The target is bacteriophage lambda head decoration protein D.

Target sequence: MTTLAADAVRDYSLGEIEEYPVIAADIIYQGAAVGENGSGYARPLVAGDPFLGFADRQVDNSAGAAGAKTVRVKTKGRLTLAIAAIAITANDHPAVYASDDDTFTLTVGTNTLIGYVSRWVSTGVAVVEFDTALVKAALQA

Starting minibinder sequence: SKEAEKYFEEFKKLYKEFIKFLAKLKKEGDPSEKELKELKKLNEKVIEVQEKFAEVADDEEIEKMKKWGEKADKRNMGNLKFFAKIYPKVENQ

Every structure and binding outcome here comes from prediction rather than measurement.

## Mutant 1

Problem: In the starting binder, Asn43 hydrogen-bonds to the target's Val121 backbone, Lys66 rests on target Ile88, Gly69 grazes target Ile86, and Glu91 salt-bridges target Arg119. Is Asn43→Pro/Lys66→Ser/Gly69→Gln/Glu91→Met an improvement?

Solution: No, it is a large predicted step backward. Gln69 bonds to the target's Ile86 backbone, but the Val121 bond, the salt bridge and position 66's packing disappear. Proline may also distort the binder's second helix.

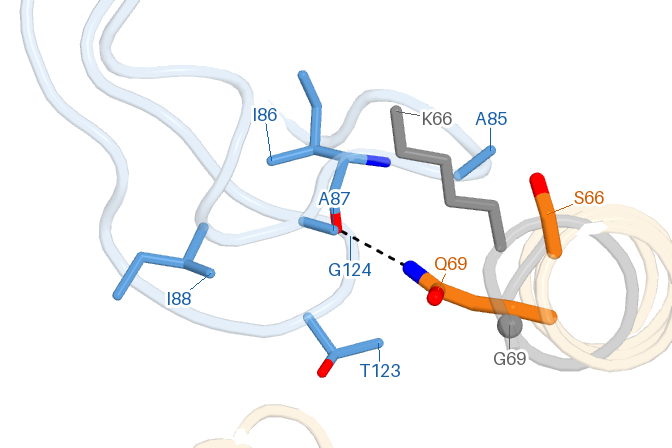
Gly69→Gln/Lys66→Ser, old side chains gray and new ones orange, beside target Ala85, Ile86 and Ile88 in blue. Throughout, dashed lines are the polar contacts of just the one model drawn; some don't hold up in repeat predictions, and the text doesn't count them.

## Mutant 2

Problem: Binder Lys66 lies against target Ile88, while Tyr87 hydrogen-bonds to target Arg119 and touches target Val121. Would Lys66→Leu/Tyr87→Val compromise the binder's hold?

Solution: Unlikely; the predicted hold tightens, making this the current lead. Leu66 meets target Ile86, and Val87 fits against target Thr80 and Val121, the latter now also touched by binder Phe83. Added nonpolar packing plausibly explains the pair's benefit.

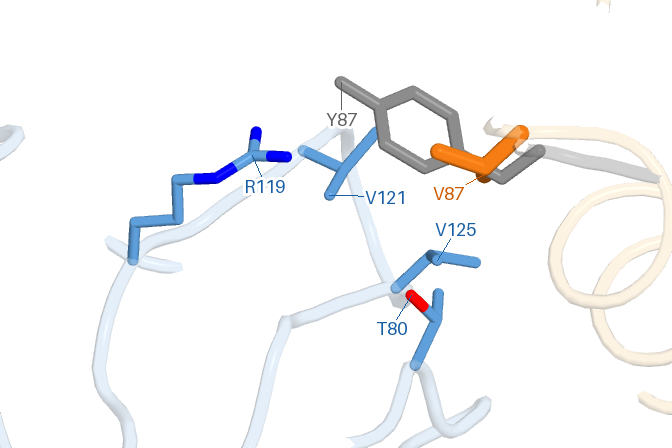
Tyr87→Val beside target Thr80, Arg119 and Val121.

## Mutant 3

Problem: Binder Ile62 touches target Ile88, Lys74 touches target Ala84, Lys81 salt-bridges target Asp102, and Phe83 covers target Val121, Ser122 and Val125. Is Ile62→Gly/Lys74→Trp/Lys81→Tyr/Phe83→His an upgrade?

Solution: No, it is a steep predicted downgrade. No reliable bound arrangement emerges. Removing a charge pair and hydrophobic bulk while putting flexible glycine into a helix could all contribute.

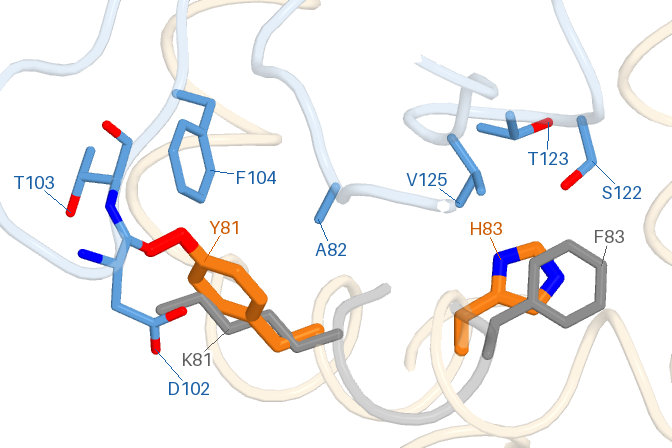
Lys81→Tyr/Phe83→His with target Asp102, Ser122 and Val125.

## Mutant 4

Problem: Binder Leu66 touches target Ile86, Asp73 bonds to the target's Ala85 backbone, and Val87 meets target Thr80 and Val121; Asn79 has no lasting contact. Does Leu66→Lys/Asp73→Glu/Asn79→Asp/Val87→Tyr strengthen binding?

Solution: No, predicted binding gets much weaker. The longer Glu73 bonds to the target's Gly124 backbone instead, and binder Phe83 leaves target Val121. Both that shift and the reversal of mutant 2 may be costly.

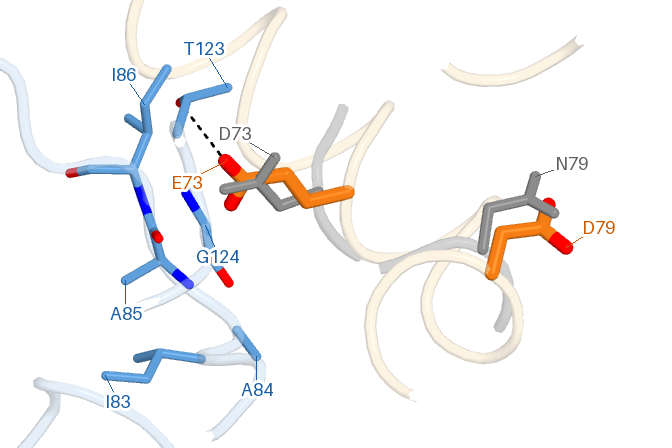
Asp73→Glu/Asn79→Asp with target Ala85, Thr123 and Gly124.

## Mutant 5

Problem: Binder Phe11, Phe18 and Phe53 lean on target Ile86, Ser122 and Ile88 respectively, and Ala54 skims target Ile88 and Thr89. Does Phe11→Ile/Phe18→Trp/Phe53→Met/Ala54→Leu improve on the current lead?

Solution: No, the prediction is a step backward. Trp18 still meets target Ser122, but Ile11 and Met53 lose contact and Leu54 adds little. The lost rings probably cover the target's isoleucines better.

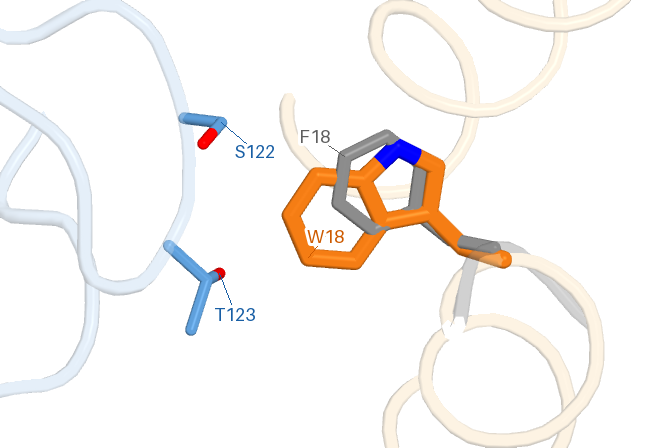
Phe18→Trp beside target Ser122 and Thr123.

## Mutant 6

Problem: Binder Ile62 touches target Ile88, and Glu70 brushes target Ala84 and Thr107. The binder's own Ala84 sits on target Thr80 and Leu81, with Val87 on target Thr80 and Val121. Would Ile62→His/Glu70→Asn/Ala84→Gln/Val87→Leu compromise the hold?

Solution: Yes, the modelled hold suffers badly. Asn70 bonds to target Thr107 and Gln84 to the backbone of target Thr80 and Ala82, but His62 loses contact. Larger residues at binder positions 84 and 87 may disturb a close fit, outweighing the new hydrogen bonds.

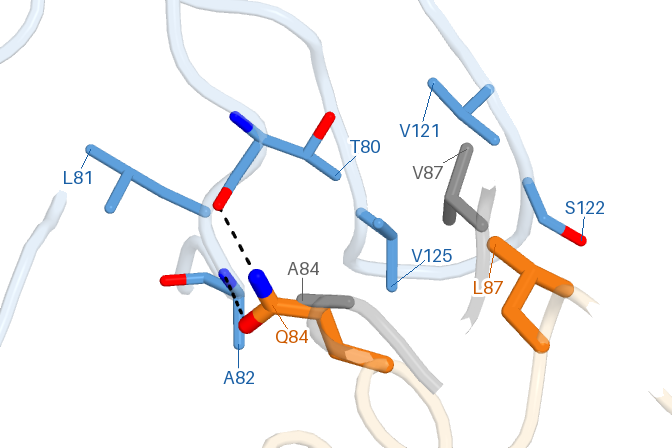
Ala84→Gln/Val87→Leu beside target Thr80, Ala82 and Val121.

## Mutant 7

Problem: Binder Asn43 and Asp73 bond to the backbone of target Val121 and Ala85 respectively, Phe83 covers target Val121, Ser122 and Val125, and Glu91 pairs with target Arg119. Is Asn43→Asp/Asp73→Glu/Phe83→Leu/Glu91→Arg an upgrade?

Solution: No, it is a predicted downgrade. Asp43 bonds to target Thr123, Glu73 lacks the backbone bond, Leu83 keeps only target Val125, and Arg91 trades the salt bridge for contact with target Val121. Poorer fits at 73 and 83 are plausible causes.

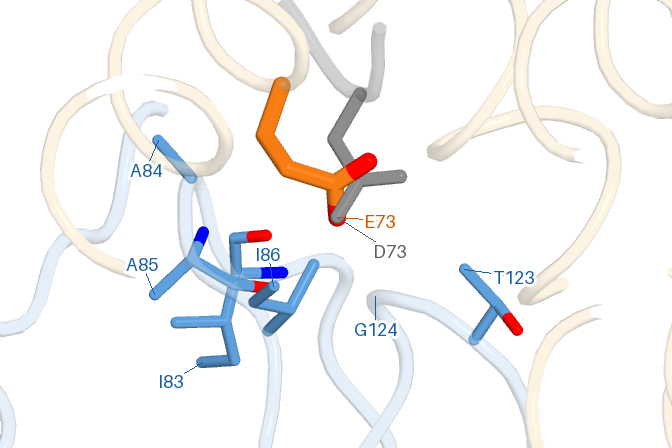
Asp73→Glu beside target Ala84, Ala85 and Ile86.

## Mutant 8

Problem: Binder Gln50 and Asp73 bond to the backbone of target Ala87 and Ala85 respectively, and Met65 touches target Ile88. Does Gln50→Asp/Met65→Tyr/Asp73→Asn strengthen binding?

Solution: Yes, predicted binding strengthens, and all three substitutions join the current lead. Asp50 lies against target Ile88, Tyr65 meets target Ile86, and Asn73 retains the backbone bond. An aromatic ring and a neutral amide may suit this largely nonpolar loop, since burying a charge is expensive.

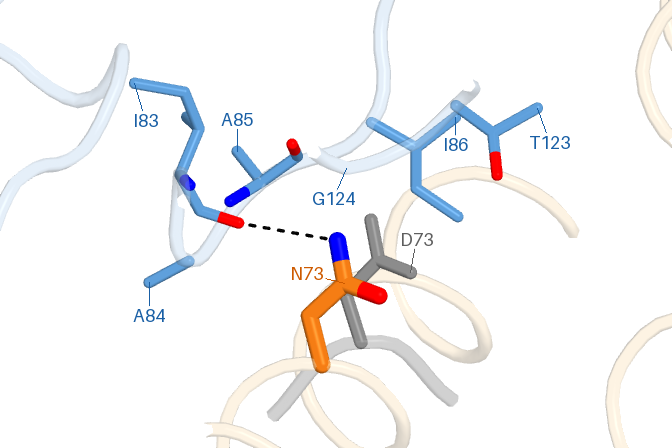
Asp73→Asn beside target Ala84 and Ala85.

## Mutant 9

Problem: Neither Leu22 nor Glu48 of the binder consistently touches the target. Is Leu22→Ile/Glu48→Asp an improvement?

Solution: No, computed binding takes a step backward. Neither new residue engages the target, and binder Phe18 gains contact with target Ser122 and Thr123, so the contacts do not explain the loss. Both replacements favor helices less, which might matter.

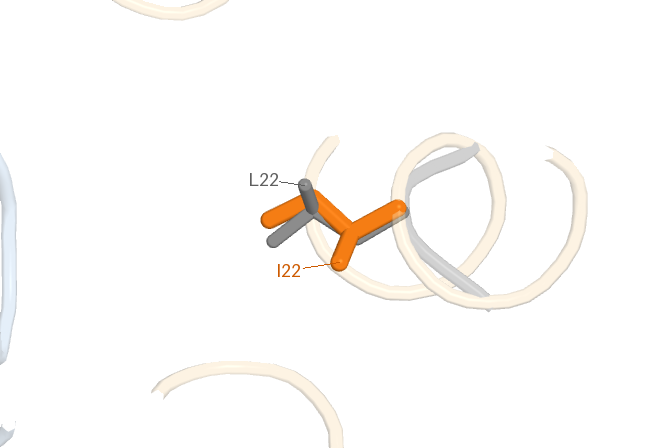
Leu22→Ile, with the old binder overlaid on the new pose and no target residue near enough to draw.

## Mutant 10

Problem: Binder Leu80 and Phe83 share target Val125, with Phe83 also covering target Val121 and Ser122. Would Leu80→Val/Phe83→Met compromise the hold?

Solution: Yes, the hold is expected to loosen. Val80 shifts to target Ala82 and Gly124, and Met83 misses target Val121. Smaller side chains probably cover the target's valines less well.

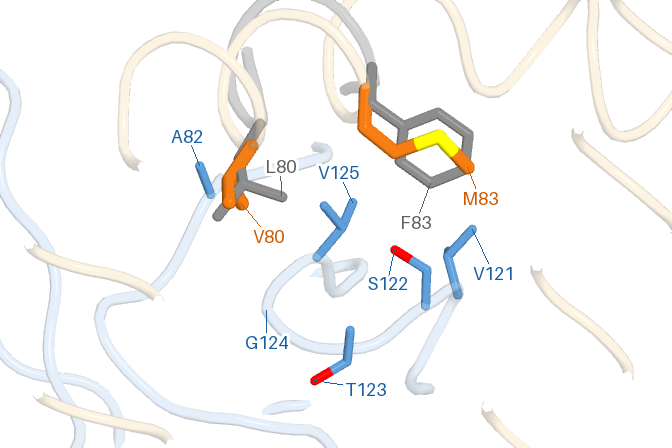
Leu80→Val/Phe83→Met beside target Ala82, Val121 and Val125.

## Mutant 11

Problem: Binder Glu70, Asn73 and Met77 surround target Ala84, which Gly69 only grazes; Asn73 also bonds to the target's Ala85 backbone. Is Gly69→Glu/Glu70→His/Asn73→Val/Met77→Ile an upgrade?

Solution: No, it is a modelled downgrade. Glu69 and Val73 reach target Thr123, but His70 and Ile77 draw back from target Ala84, and valine's side chain cannot hydrogen-bond. A looser grip on this loop is a likely reason.

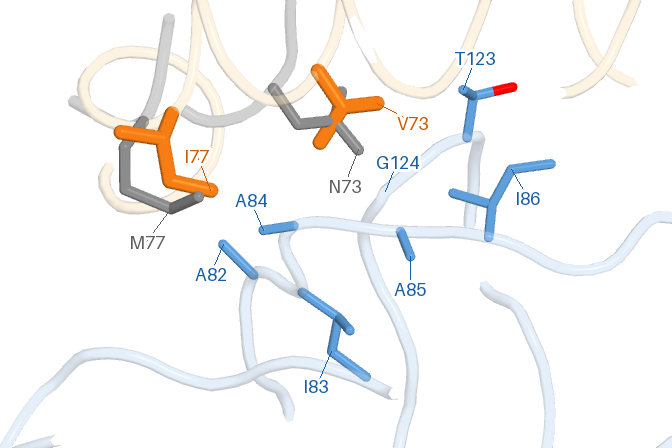
Asn73→Val/Met77→Ile beside target Ala82, Ala84 and Thr123.

## Mutant 12

Problem: Binder Asp50 meets target Ile88, Leu66 skims target Ile86, and binder Ala84 sits against target Thr80. Does Asp50→Glu/Leu66→Ile/Ala84→Phe strengthen binding?

Solution: No, predicted binding is far weaker, with no dependable placement of the binder. Phenylalanine may be too large for alanine's space, echoing the glutamine of mutant 6, though neither is tested alone.

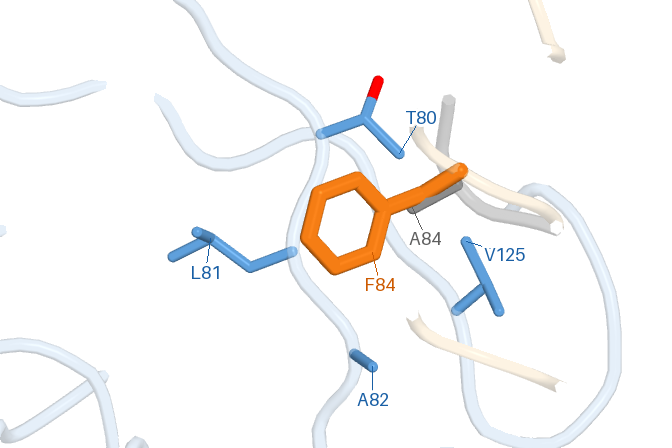
Ala84→Phe with target Thr80, Leu81 and Val125.

## Mutant 13

Problem: Binder Asp50 touches target Ile88 and Leu66 brushes target Ile86, while Glu48 and Gly78 have no regular target partner. Is Glu48→Ser/Asp50→Thr/Leu66→Asp/Gly78→Glu an improvement?

Solution: No, it is a predicted step backward. Ser48 and Glu78 stay uninvolved, Thr50 hardly reaches target Ile88, and Asp66 lies against target Ile86. Lost packing and a charge beside Ile86 may both hurt.

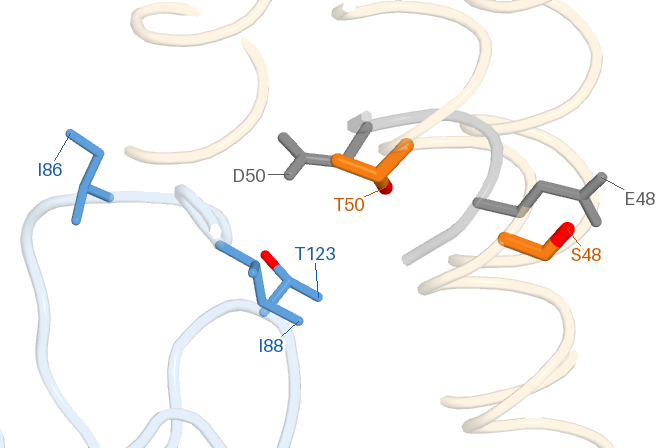
Asp50→Thr/Glu48→Ser with target Ile86, Ile88 and Thr123.

## Mutant 14

Problem: Binder Phe11 covers target Ile86 and Thr123, Asn73 bonds to the target's Ala85 backbone, Leu80 touches target Val125, and Lys81 pairs with target Asp102. Would Phe11→Ala/Asn73→Thr/Leu80→Gln/Lys81→Ser compromise the hold?

Solution: Yes, the predicted hold weakens severely. Thr73 keeps the backbone bond and Gln80 adds one to target Gly124, but Ala11 loses contact and Ser81 only grazes target Ala82. The missing ring and salt bridge probably outweigh the gain.

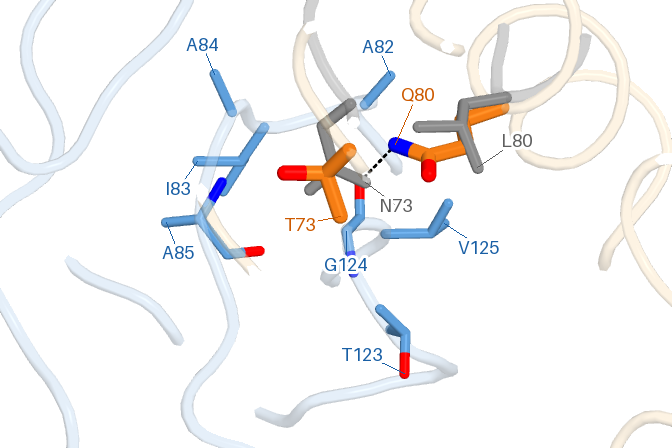
Asn73→Thr/Leu80→Gln beside target Ala85, Gly124 and Val125.

## Mutant 15

Problem: Binder Gly69 lightly touches target Ala84 and Ile86, while Phe18, Asp30 and Glu33 have no lasting target contact in the current lead. Is Phe18→Glu/Asp30→Glu/Glu33→Asp/Gly69→Val an upgrade?

Solution: Yes, it is a predicted upgrade and becomes the current lead. Val69 rests on target Thr123, which gains hydrogen bonds from binder Tyr15 and Asp50. The other new residues make little or no contact, and binder Leu80 leaves target Val125. Tighter enclosure of Thr123 may explain the gain, though valine's share is not isolated.

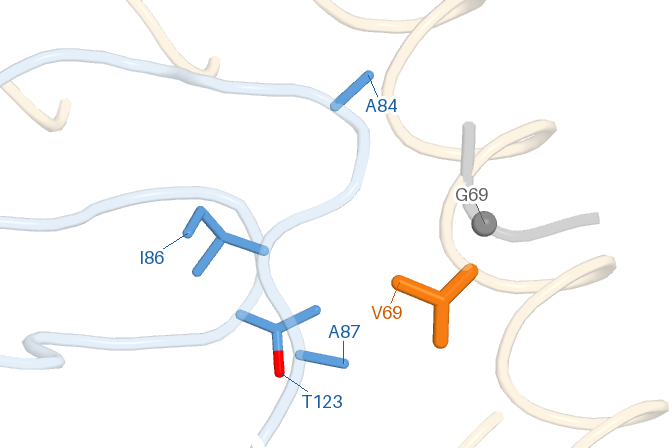
Gly69→Val beside target Ala84, Ile86 and Thr123.

## Mutant 16

Problem: Binder Tyr15 covers target Thr123 and bonds to its backbone, Phe11 grazes the same residue, and Glu70 meets target Ala84 and Ala85. Does Phe11→Leu/Tyr15→Asn/Glu70→Leu strengthen binding?

Solution: No, computed binding falls sharply. Leu70 retains both alanine contacts, but Leu11 is out of contact, Asn15 scarcely reaches target Thr123, and binder Asp50 loses its bond there. Uncovering Thr123 seems the likeliest cause.

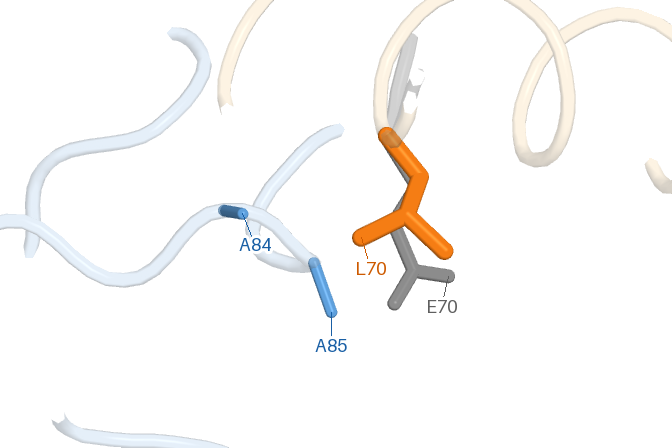
Glu70→Leu beside target Ala84 and Ala85.

## Mutant 17

Problem: Binder Glu70 lies on target Ala84 and Ala85, and Asn73 now bonds to the target's Ala84 backbone. Is Glu70→Ile/Asn73→Tyr an improvement?

Solution: No, it is a long step backward in the prediction. Ile70 keeps only target Ala85, and Tyr73 bonds to the target's Ala82 backbone. Binder Met77 loses target Ala82 and Ala84, suggesting that the bulky ring displaces it.

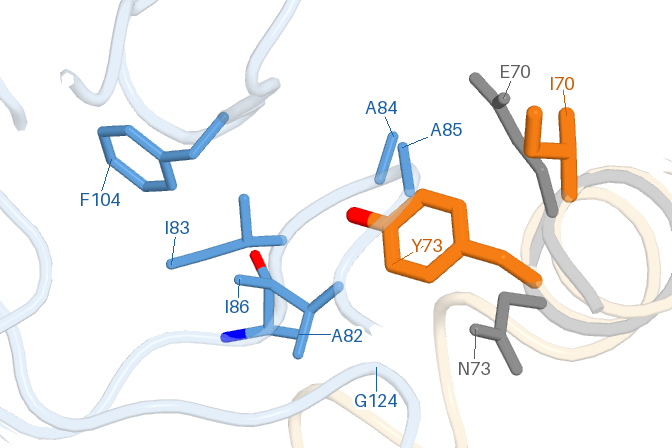
Asn73→Tyr/Glu70→Ile beside target Ala82, Ile83, Ala84 and Ala85.

## Mutant 18

Problem: Binder Glu70 touches target Ala84 and Ala85, and Glu91 salt-bridges target Arg119. Would Glu70→Leu/Glu91→Asp compromise the hold?

Solution: Unlikely; the predicted hold stays about the same, and the current lead is kept. Leu70 preserves its position's contacts, the shorter Asp91 loses the bridge, and binder Lys74 leaves target Ala84. The bridge therefore looks dispensable, and mutant 16's loss probably arises at binder positions 11 or 15.

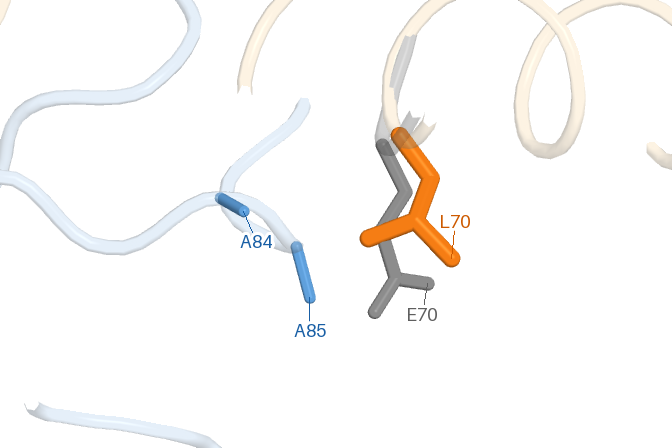
Glu70→Leu with target Ala84 and Ala85.

## Mutant 19

Problem: Binder Asn73 and Lys74 both touch target Ala84, with Asn73 bonding to its backbone. Does Asn73→Glu/Lys74→Glu strengthen binding?

Solution: No, modelled binding gets far weaker. Glu73 bonds to the backbone of target Ala85 and Gly124, but binder positions 70, 73 and 74 all release target Ala84. Extra length and negative charge probably fit this loop poorly, consistent with mutants 4 and 7.

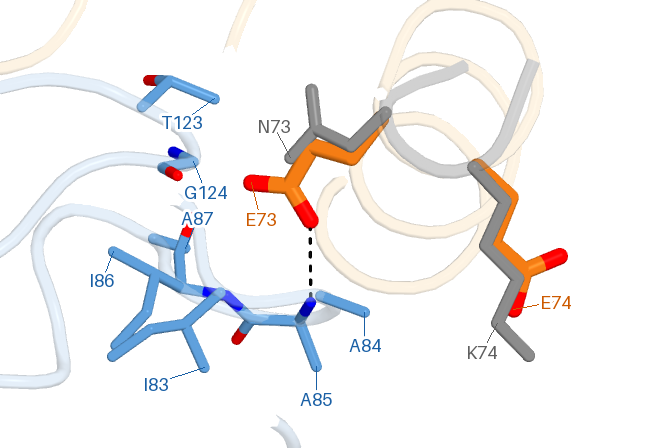
Asn73→Glu/Lys74→Glu beside target Ala84, Ala85 and Gly124.

## What the target wants

The best design is mutant 15, which also carries the substitutions of mutants 2 and 8 and is predicted to bind far better than the start.

Final sequence: SKEAEKYFEEFKKLYKEEIKFLAKLKKEGEPSDKELKELKKLNEKVIEVDEKFAEVADDEEIEKYLKWVEKANKRNMGNLKFFAKIVPKVENQ

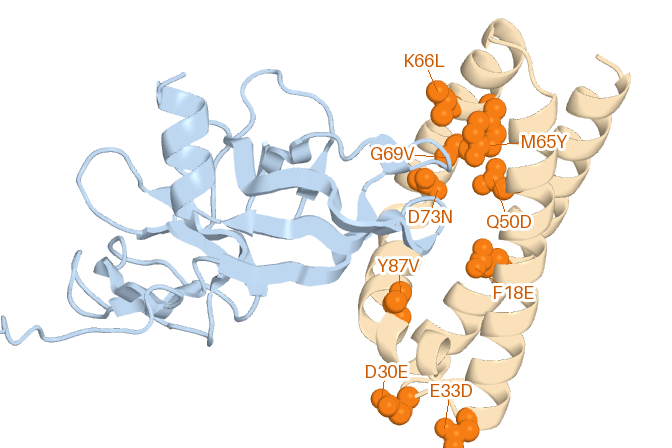
The final complex, target pale blue and binder pale orange, with side chains that differ from the start as orange spheres.

The predictions favor a binder whose third helix closely follows the target from Thr80 to Ile88. That means a small alanine at binder position 84, compact valine at 87, methionine at 77 over the target's alanines, and tyrosine at 65. Position 73 does best with asparagine, a short, neutral partner for the target backbone.

They also favor surrounding target Thr123 with binder Tyr15, Asp50 and Val69, keeping aromatic rings at binder positions 11 and 83, and pairing binder Lys81 with target Asp102. The salt bridge to target Arg119 appears to matter little.

The predictions disfavor bulk at binder position 84, glutamate or tyrosine at 73, smaller replacements for the rings at 11, 15 and 83, and new proline or glycine within helices. Because substitutions always come in groups, these preferences remain inferences. Several mutants gain hydrogen bonds yet lose predicted affinity, so a new bond seems most useful when the close packing around it survives.